Client: My target is a LytTR family transcriptional regulator from Chitinophagaceae: MMTTLMNEKDTKKRTRILVKKGVEYILLKLEDVVFFYTEEKLVFAIDKMKQKYVVDKNLSMLEAGLDNTVFFRANRKYIVNINFVKGYKPYQKVKLIVDMTLPDLNHSIIVSQETAPYFRKWIAEM

My starting nanobody, numbered sequentially, is: QVQLVESGGGLVQPGRSLRLSCAASGYTFNNAIVAWYRQAPGKQRELVASIFGNGLTNYADSVKGRFTISRDNGKNTVYLQMNSLKPEDTAVYYCNVRNSDYWGQGTQVTVSS

Co-folded model of the target and the binder:
Amino acid sequence: MMTTLMNEKDTKKRTRILVKKGVEYILLKLEDVVFFYTEEKLVFAIDKMKQKYVVDKNLSMLEAGLDNTVFFRANRKYIVNINFVKGYKPYQKVKLIVDMTLPDLNHSIIVSQETAPYFRKWIAEM
Amino acid sequence: QVQLVESGGGLVQPGRSLRLSCAASGYTFNNAIVAWYRQAPGKQRELVASIFGNGLTNYADSVKGRFTISRDNGKNTVYLQMNSLKPEDTAVYYCNVRNSDYWGQGTQVTVSS
Repeated sequence: MMTTLMNEKDTKKRTRILVKKGVEYILLKLEDVVFFYTEEKLVFAIDKMKQKYVVDKNLSMLEAGLDNTVFFRANRKYIVNINFVKGYKPYQKVKLIVDMTLPDLNHSIIVSQETAPYFRKWIAEM
Repeated sequence: QVQLVESGGGLVQPGRSLRLSCAASGYTFNNAIVAWYRQAPGKQRELVASIFGNGLTNYADSVKGRFTISRDNGKNTVYLQMNSLKPEDTAVYYCNVRNSDYWGQGTQVTVSS
């Protein structure tokens, strides 16, 4: 007889996400995702090799399922991974711009004035 | 389909309390930042309170010490306890998942003698 090991309030964290590149479905390690972003109503993941994949979830659904010690919803367009964040600096006085560890990503990740206090706390508590 | 449903509004006298609820279906709050906004007639919608996924909270200066935001993960519900209500708190109160288009339809709070 098997004993139930249910921890009713906790689920195991996902370590991989199903993504699409062309016709291929790939199980991408979440630790390798630099950020998720939305463009033209599609959602993408960028990995540490700067490869781009399509994700079949919107950012808010992704956010709900991701580990918030690792991933942060920076704005309507971006969810960033702390392990690829170099730092941040002031932007237009009241906002923040996120500096990523990878060069030449060609993405500007801006944190609004309203979200900045949460971002600062998130970074500080790492 | 994501739905946020606010409840708990009503007509109350100044100095009284109300507790608002925001229940989600089709979406699990979990780690999302959830916020309460309010909009009085002829005014822009303003942030009232928000709760971070780790439980940290922030409040507008106008409600600090009177309002408390909280969450109950078991019921997938976020609350706004509103104490010492004033006429200037009269508004429609909306629940929102920050950085999303998910909004409730609002619940009316009227504070009047």

Consultant: All structures and binding effects discussed here are computed, not measured.

Client: Does the D101W variant bind better or worse than the starting design?

Consultant: Worse, by prediction. D101 in CDR3 forms a salt bridge with target R76. Tryptophan removes the charge and adds bulk, and either might hurt, but the variant has no reliable pose to show which.

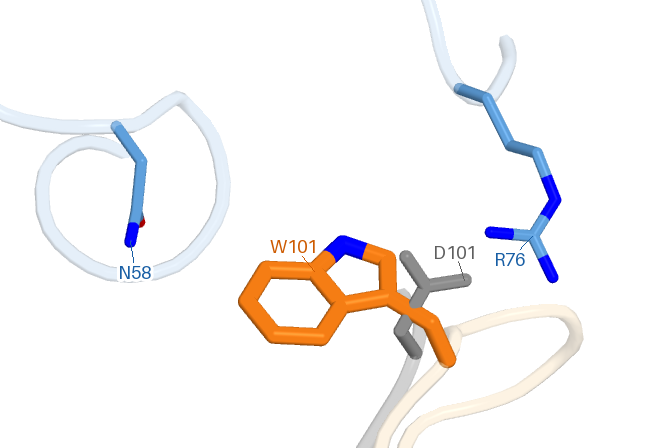
D101W overlaid on the starting pose near target N58 and R76, with the old side chain gray, the new orange and target residues blue. Throughout, dashed lines are the polar contacts of just the one model drawn; the discussion ignores those that don't recur across predictions.

Client: Would F52R make the complex more or less stable?

Consultant: Less stable, as modelled. F52 in CDR2 rests against target F72, Y118 and W122. The new pose is uncertain, but a charge probably suits that aromatic cluster poorly.

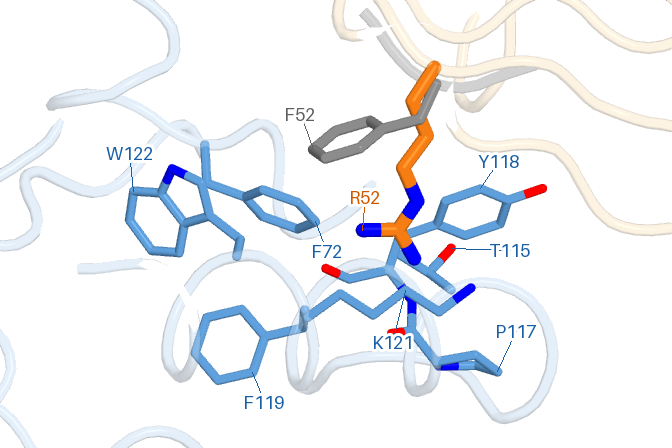
F52R overlaid on the starting pose near target F72, Y118 and W122.

Client: How would binding shift with Y27N/F52P?

Consultant: It would likely weaken. Y27 in CDR1 lies against target S60, M61 and A64, hydrogen-bonding to the S60 backbone. Both replacements remove an interface ring, and with no dependable pose I cannot divide the blame.

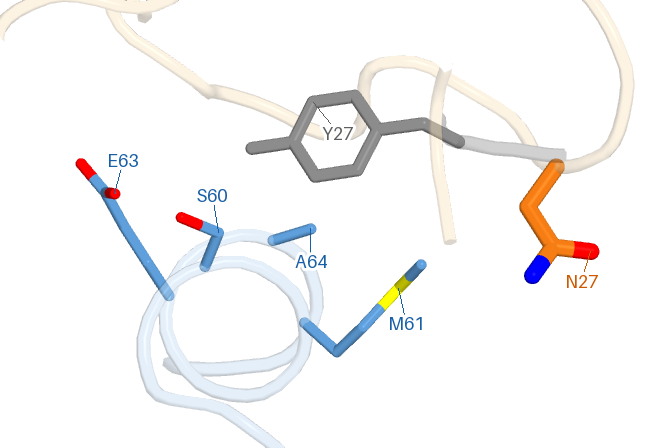
Y27N overlaid on the starting pose near target S60, M61 and A64.

Client: Is S50P/S100F a gain or a loss?

Consultant: A predicted loss, with an unsettled pose. Binder S50 hydrogen-bonds to target Y118, and the binder's S100 backbone to target R76. Proline lacks serine's hydroxyl and phenylalanine could crowd CDR3; either may be responsible.

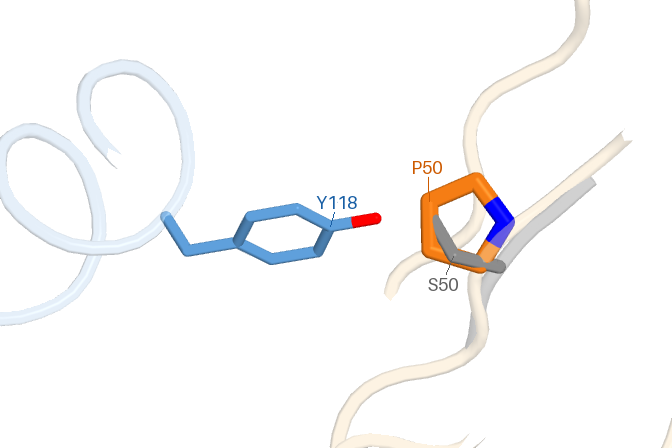
S50P overlaid on the starting pose near target Y118.

Client: What does Y27T do to affinity?

Consultant: It is expected to reduce it. No clear pose emerges, but threonine, despite its hydroxyl, is probably too short to reproduce tyrosine's packing and hydrogen bond at the target's S60 helix.

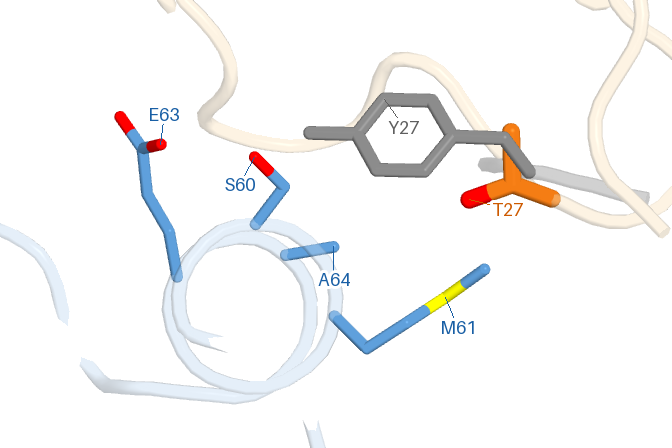
Y27T overlaid on the starting pose near target S60, M61 and A64.

Client: Is A32R/Y102H tolerated without loss of affinity?

Consultant: No, predicted affinity falls. Binder A32 only grazes target E63, while binder Y102 hydrogen-bonds to target N58 and leans on S60. Arginine may not fit, or histidine may fall short; the pose is too doubtful to tell.

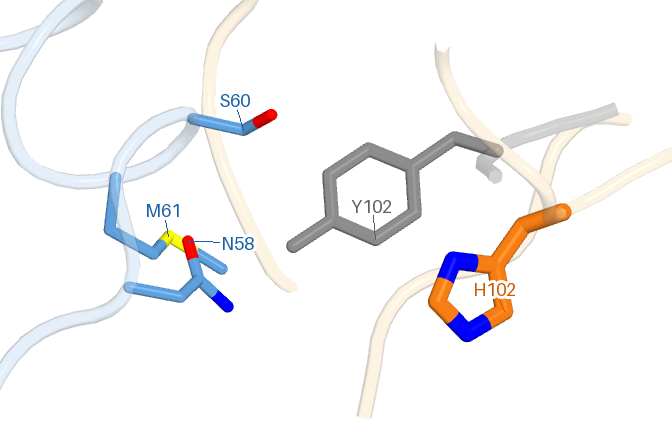
Y102H overlaid on the starting pose near target N58, S60 and M61.

Client: Does G26S/R98A bind better or worse?

Consultant: Worse, in the prediction, with no trustworthy pose. Binder G26 hardly reaches target M61, whereas binder R98 forms a salt bridge with target E114 and a hydrogen bond to T115. Alanine's side chain offers neither, though losing glycine's flexibility could also matter.

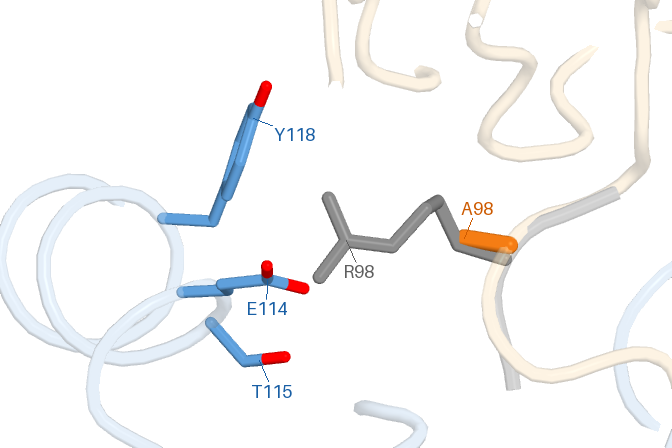
R98A overlaid on the starting pose near target E114, T115 and Y118.

Client: Would the complex be more or less stable with T28D/G53W?

Consultant: Less stable, computationally. Binder T28 and G53 merely brush target A64 and N68, respectively. Those contacts explain little and the new pose is unreliable; added charge or bulk might be the trouble.

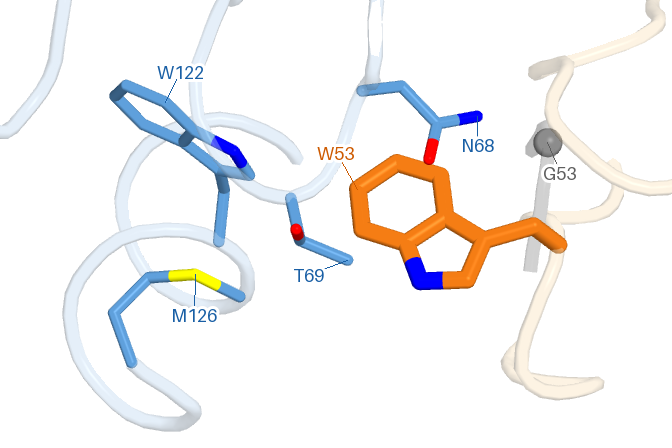
G53W near target N68, T69 and W122.

Client: How would binding respond to I33V/N99D?

Consultant: It would probably weaken. Binder I33 contacts target Y118, and binder N99 sits against target R73, N75 and R76, its backbone bonding to R73. Aspartate looks attractive beside arginines, but paired with the smaller valine it yields no convincing pose.

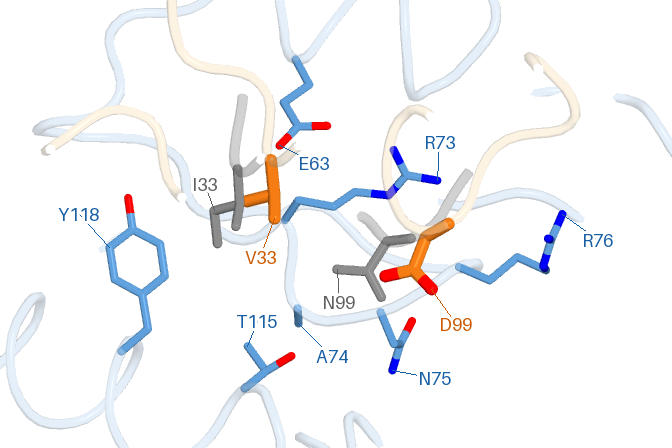
I33V/N99D near target R73, N75, R76 and Y118.

Client: Is Y27S/I33R a gain or a loss?

Consultant: Seemingly a loss, with the pose unresolved. Serine removes the ring covering target M61 and A64, and arginine brings charge to a hydrophobic contact with target Y118. Either could be costly.

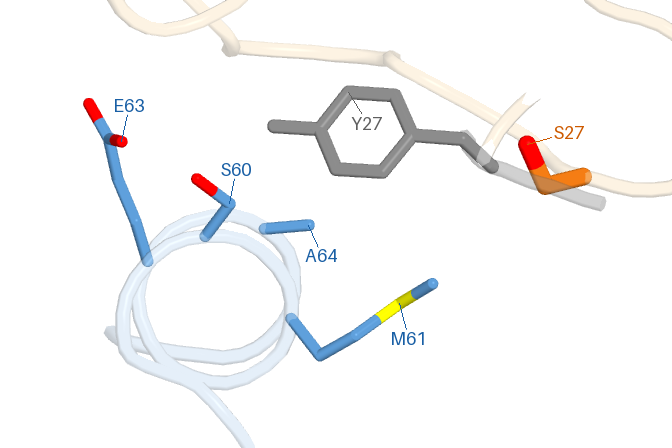
Y27S overlaid on the starting pose near target S60, M61 and A64.

Client: What does N99Y do to affinity?

Consultant: It raises predicted affinity greatly, making this the incumbent. Tyrosine keeps asparagine's contacts with target R73, N75 and R76, and adds hydrogen bonds to target S112 and T115. Its long, hydroxyl-tipped side chain apparently bridges the two patches. Binder N31 also gains a bond to the target's A64 backbone. Binder S100 and D101 lose their bonds to R76, so that salt bridge seems dispensable here.

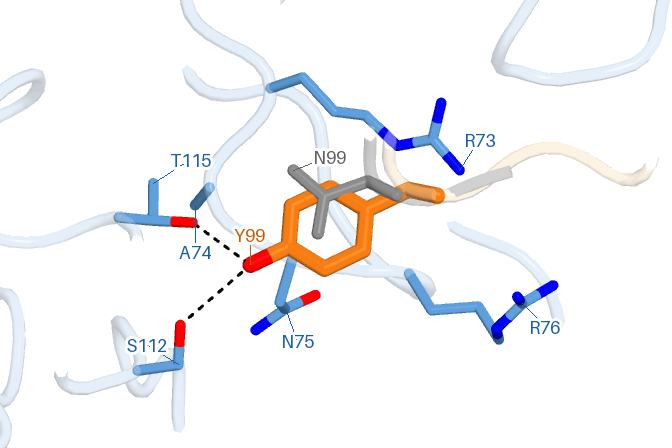
N99Y near target R73, N75, R76, S112 and T115.

Client: Is Y27W tolerated in this incumbent?

Consultant: No, predicted affinity drops sharply, and no credible pose remains. Tryptophan is aromatic but broader and lacks the hydroxyl. With smaller residues also faring poorly, I infer that the target's S60 helix favors tyrosine's particular shape and hydrogen bond.

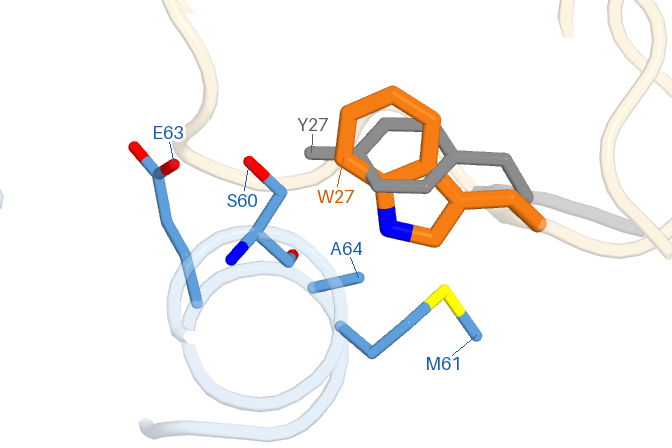
Y27W overlaid on the incumbent's pose near target S60, M61 and A64.

Client: Does T28N/L56M bind better or worse than the incumbent?

Consultant: Better, by prediction, so both replacements carry forward. Binder residue 28 still just skims target A64. In CDR2, methionine keeps leucine's contacts with target Y118 and K121 and adds P117, perhaps through its flexible reach. Binder N31 and A32 also settle against target A64 and E63, respectively. Neither replacement can be credited alone.

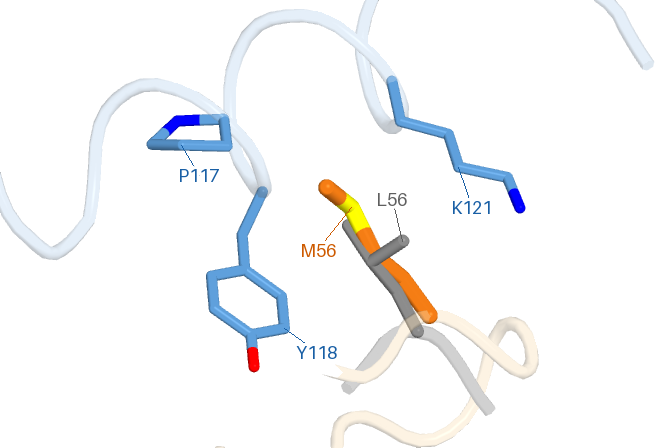
L56M near target P117, Y118 and K121.

Client: Would F52W make the complex more or less stable?

Consultant: About equally stable, as modelled, so F52 stays. Tryptophan keeps target F72 and Y118 and reaches W122, which phenylalanine misses in the incumbent. Elsewhere, binder N31 and N58 gain hydrogen bonds and D101 regains its salt bridge, but binder N30 loses a bond and the new N31 and A32 packing disappears. These shifts may cancel; either ring seems to suit the cluster.

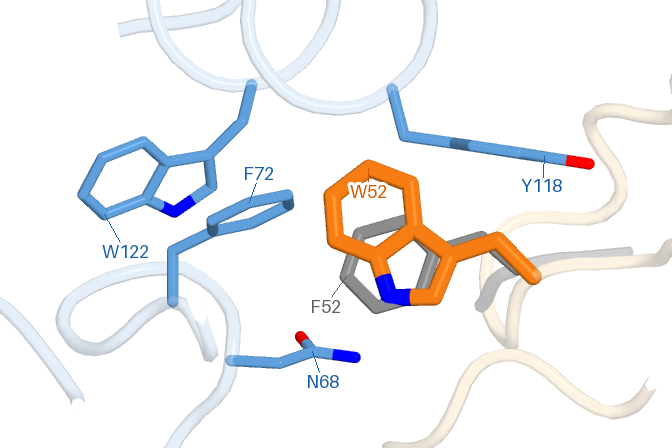
F52W near target F72, Y118 and W122.

Client: How would binding shift with I33L?

Consultant: It would likely weaken. Leucine still meets target Y118, but binder N30, A32 and Y99 lose contacts with target N68, E63 and T115, respectively. Isoleucine's length and branching may together keep the neighboring loops seated.

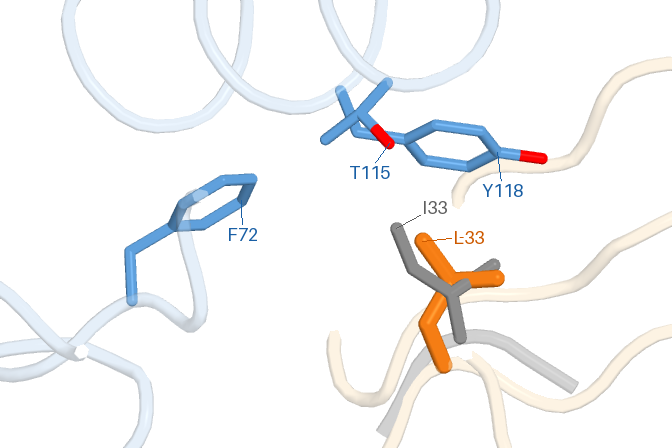
I33L near target F72, T115 and Y118.

Client: Is Y99L/S100R a gain or a loss?

Consultant: A large predicted loss, without a firm pose. Leucine cannot make tyrosine's hydrogen bonds to target S112 and T115. Binder S100 only skirts target S60 and R76, and arginine there might be repelled by R76, so both replacements are suspect.

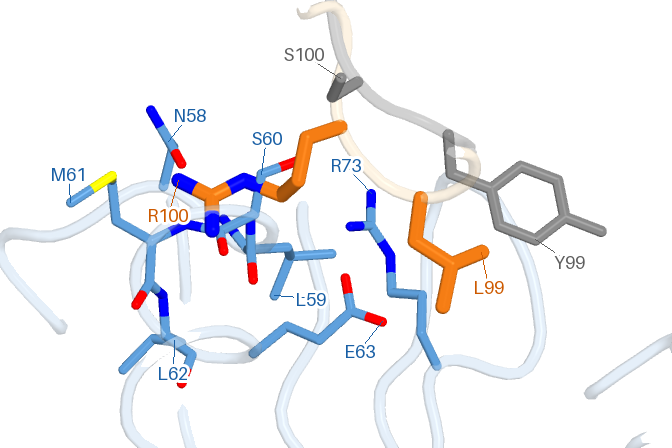
Y99L/S100R overlaid on the incumbent's pose near target S60, E63 and R73.

Client: What does A32P do to affinity?

Consultant: It raises predicted affinity and joins the incumbent. Proline rests on target E63 as alanine does. Binder F52 regains target W122 and binder N54 hydrogen-bonds to target E125, while binder N30 loses its backbone bond to target N68. Proline may stiffen CDR1 in a shape that helps seat CDR2.

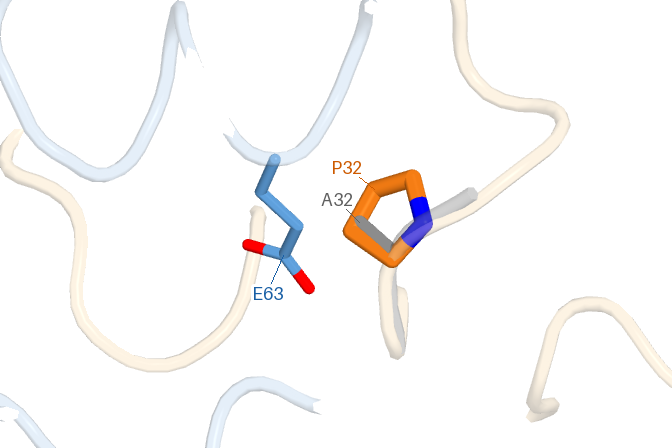
A32P near target E63.

Client: Which design comes out best, and what does this target want?

Consultant: The best carries T28N/A32P/L56M/N99Y, with a confidently modelled interface and far better predicted binding than the start: QVQLVESGGGLVQPGRSLRLSCAASGYNFNNPIVAWYRQAPGKQRELVASIFGNGMTNYADSVKGRFTISRDNGKNTVYLQMNSLKPEDTAVYYCNVRYSDYWGQGTQVTVSS

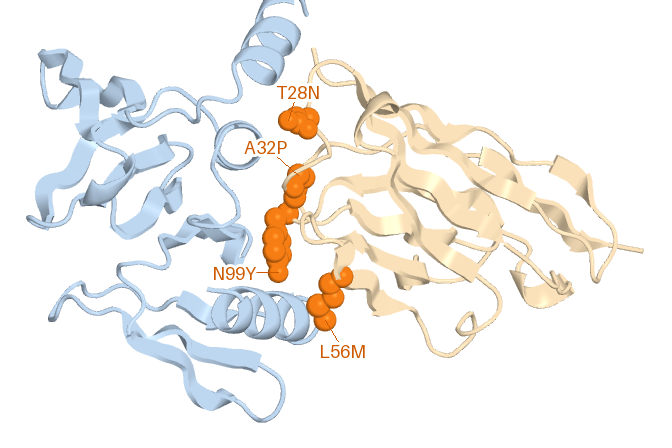
The final complex, with the target pale blue, the binder pale orange and changed side chains as orange spheres.

The predictions favor tyrosine at binder position 27, against the target's S60 helix, and at 99, linking target R73, N75 and R76 to S112 and T115. Around target Y118 they favor hydrophobic side chains: isoleucine at 33, phenylalanine or tryptophan at 52, and methionine at 56, though that comes paired with N28. Proline suits position 32. Binder S50, R98 and Y102 seem worth keeping for their contacts with target Y118, T115 and S60, respectively, although none is varied alone.

They discourage shrinking or enlarging binder Y27, putting arginine at 52 or tryptophan at 101, and even the mild exchange of isoleucine for leucine at 33.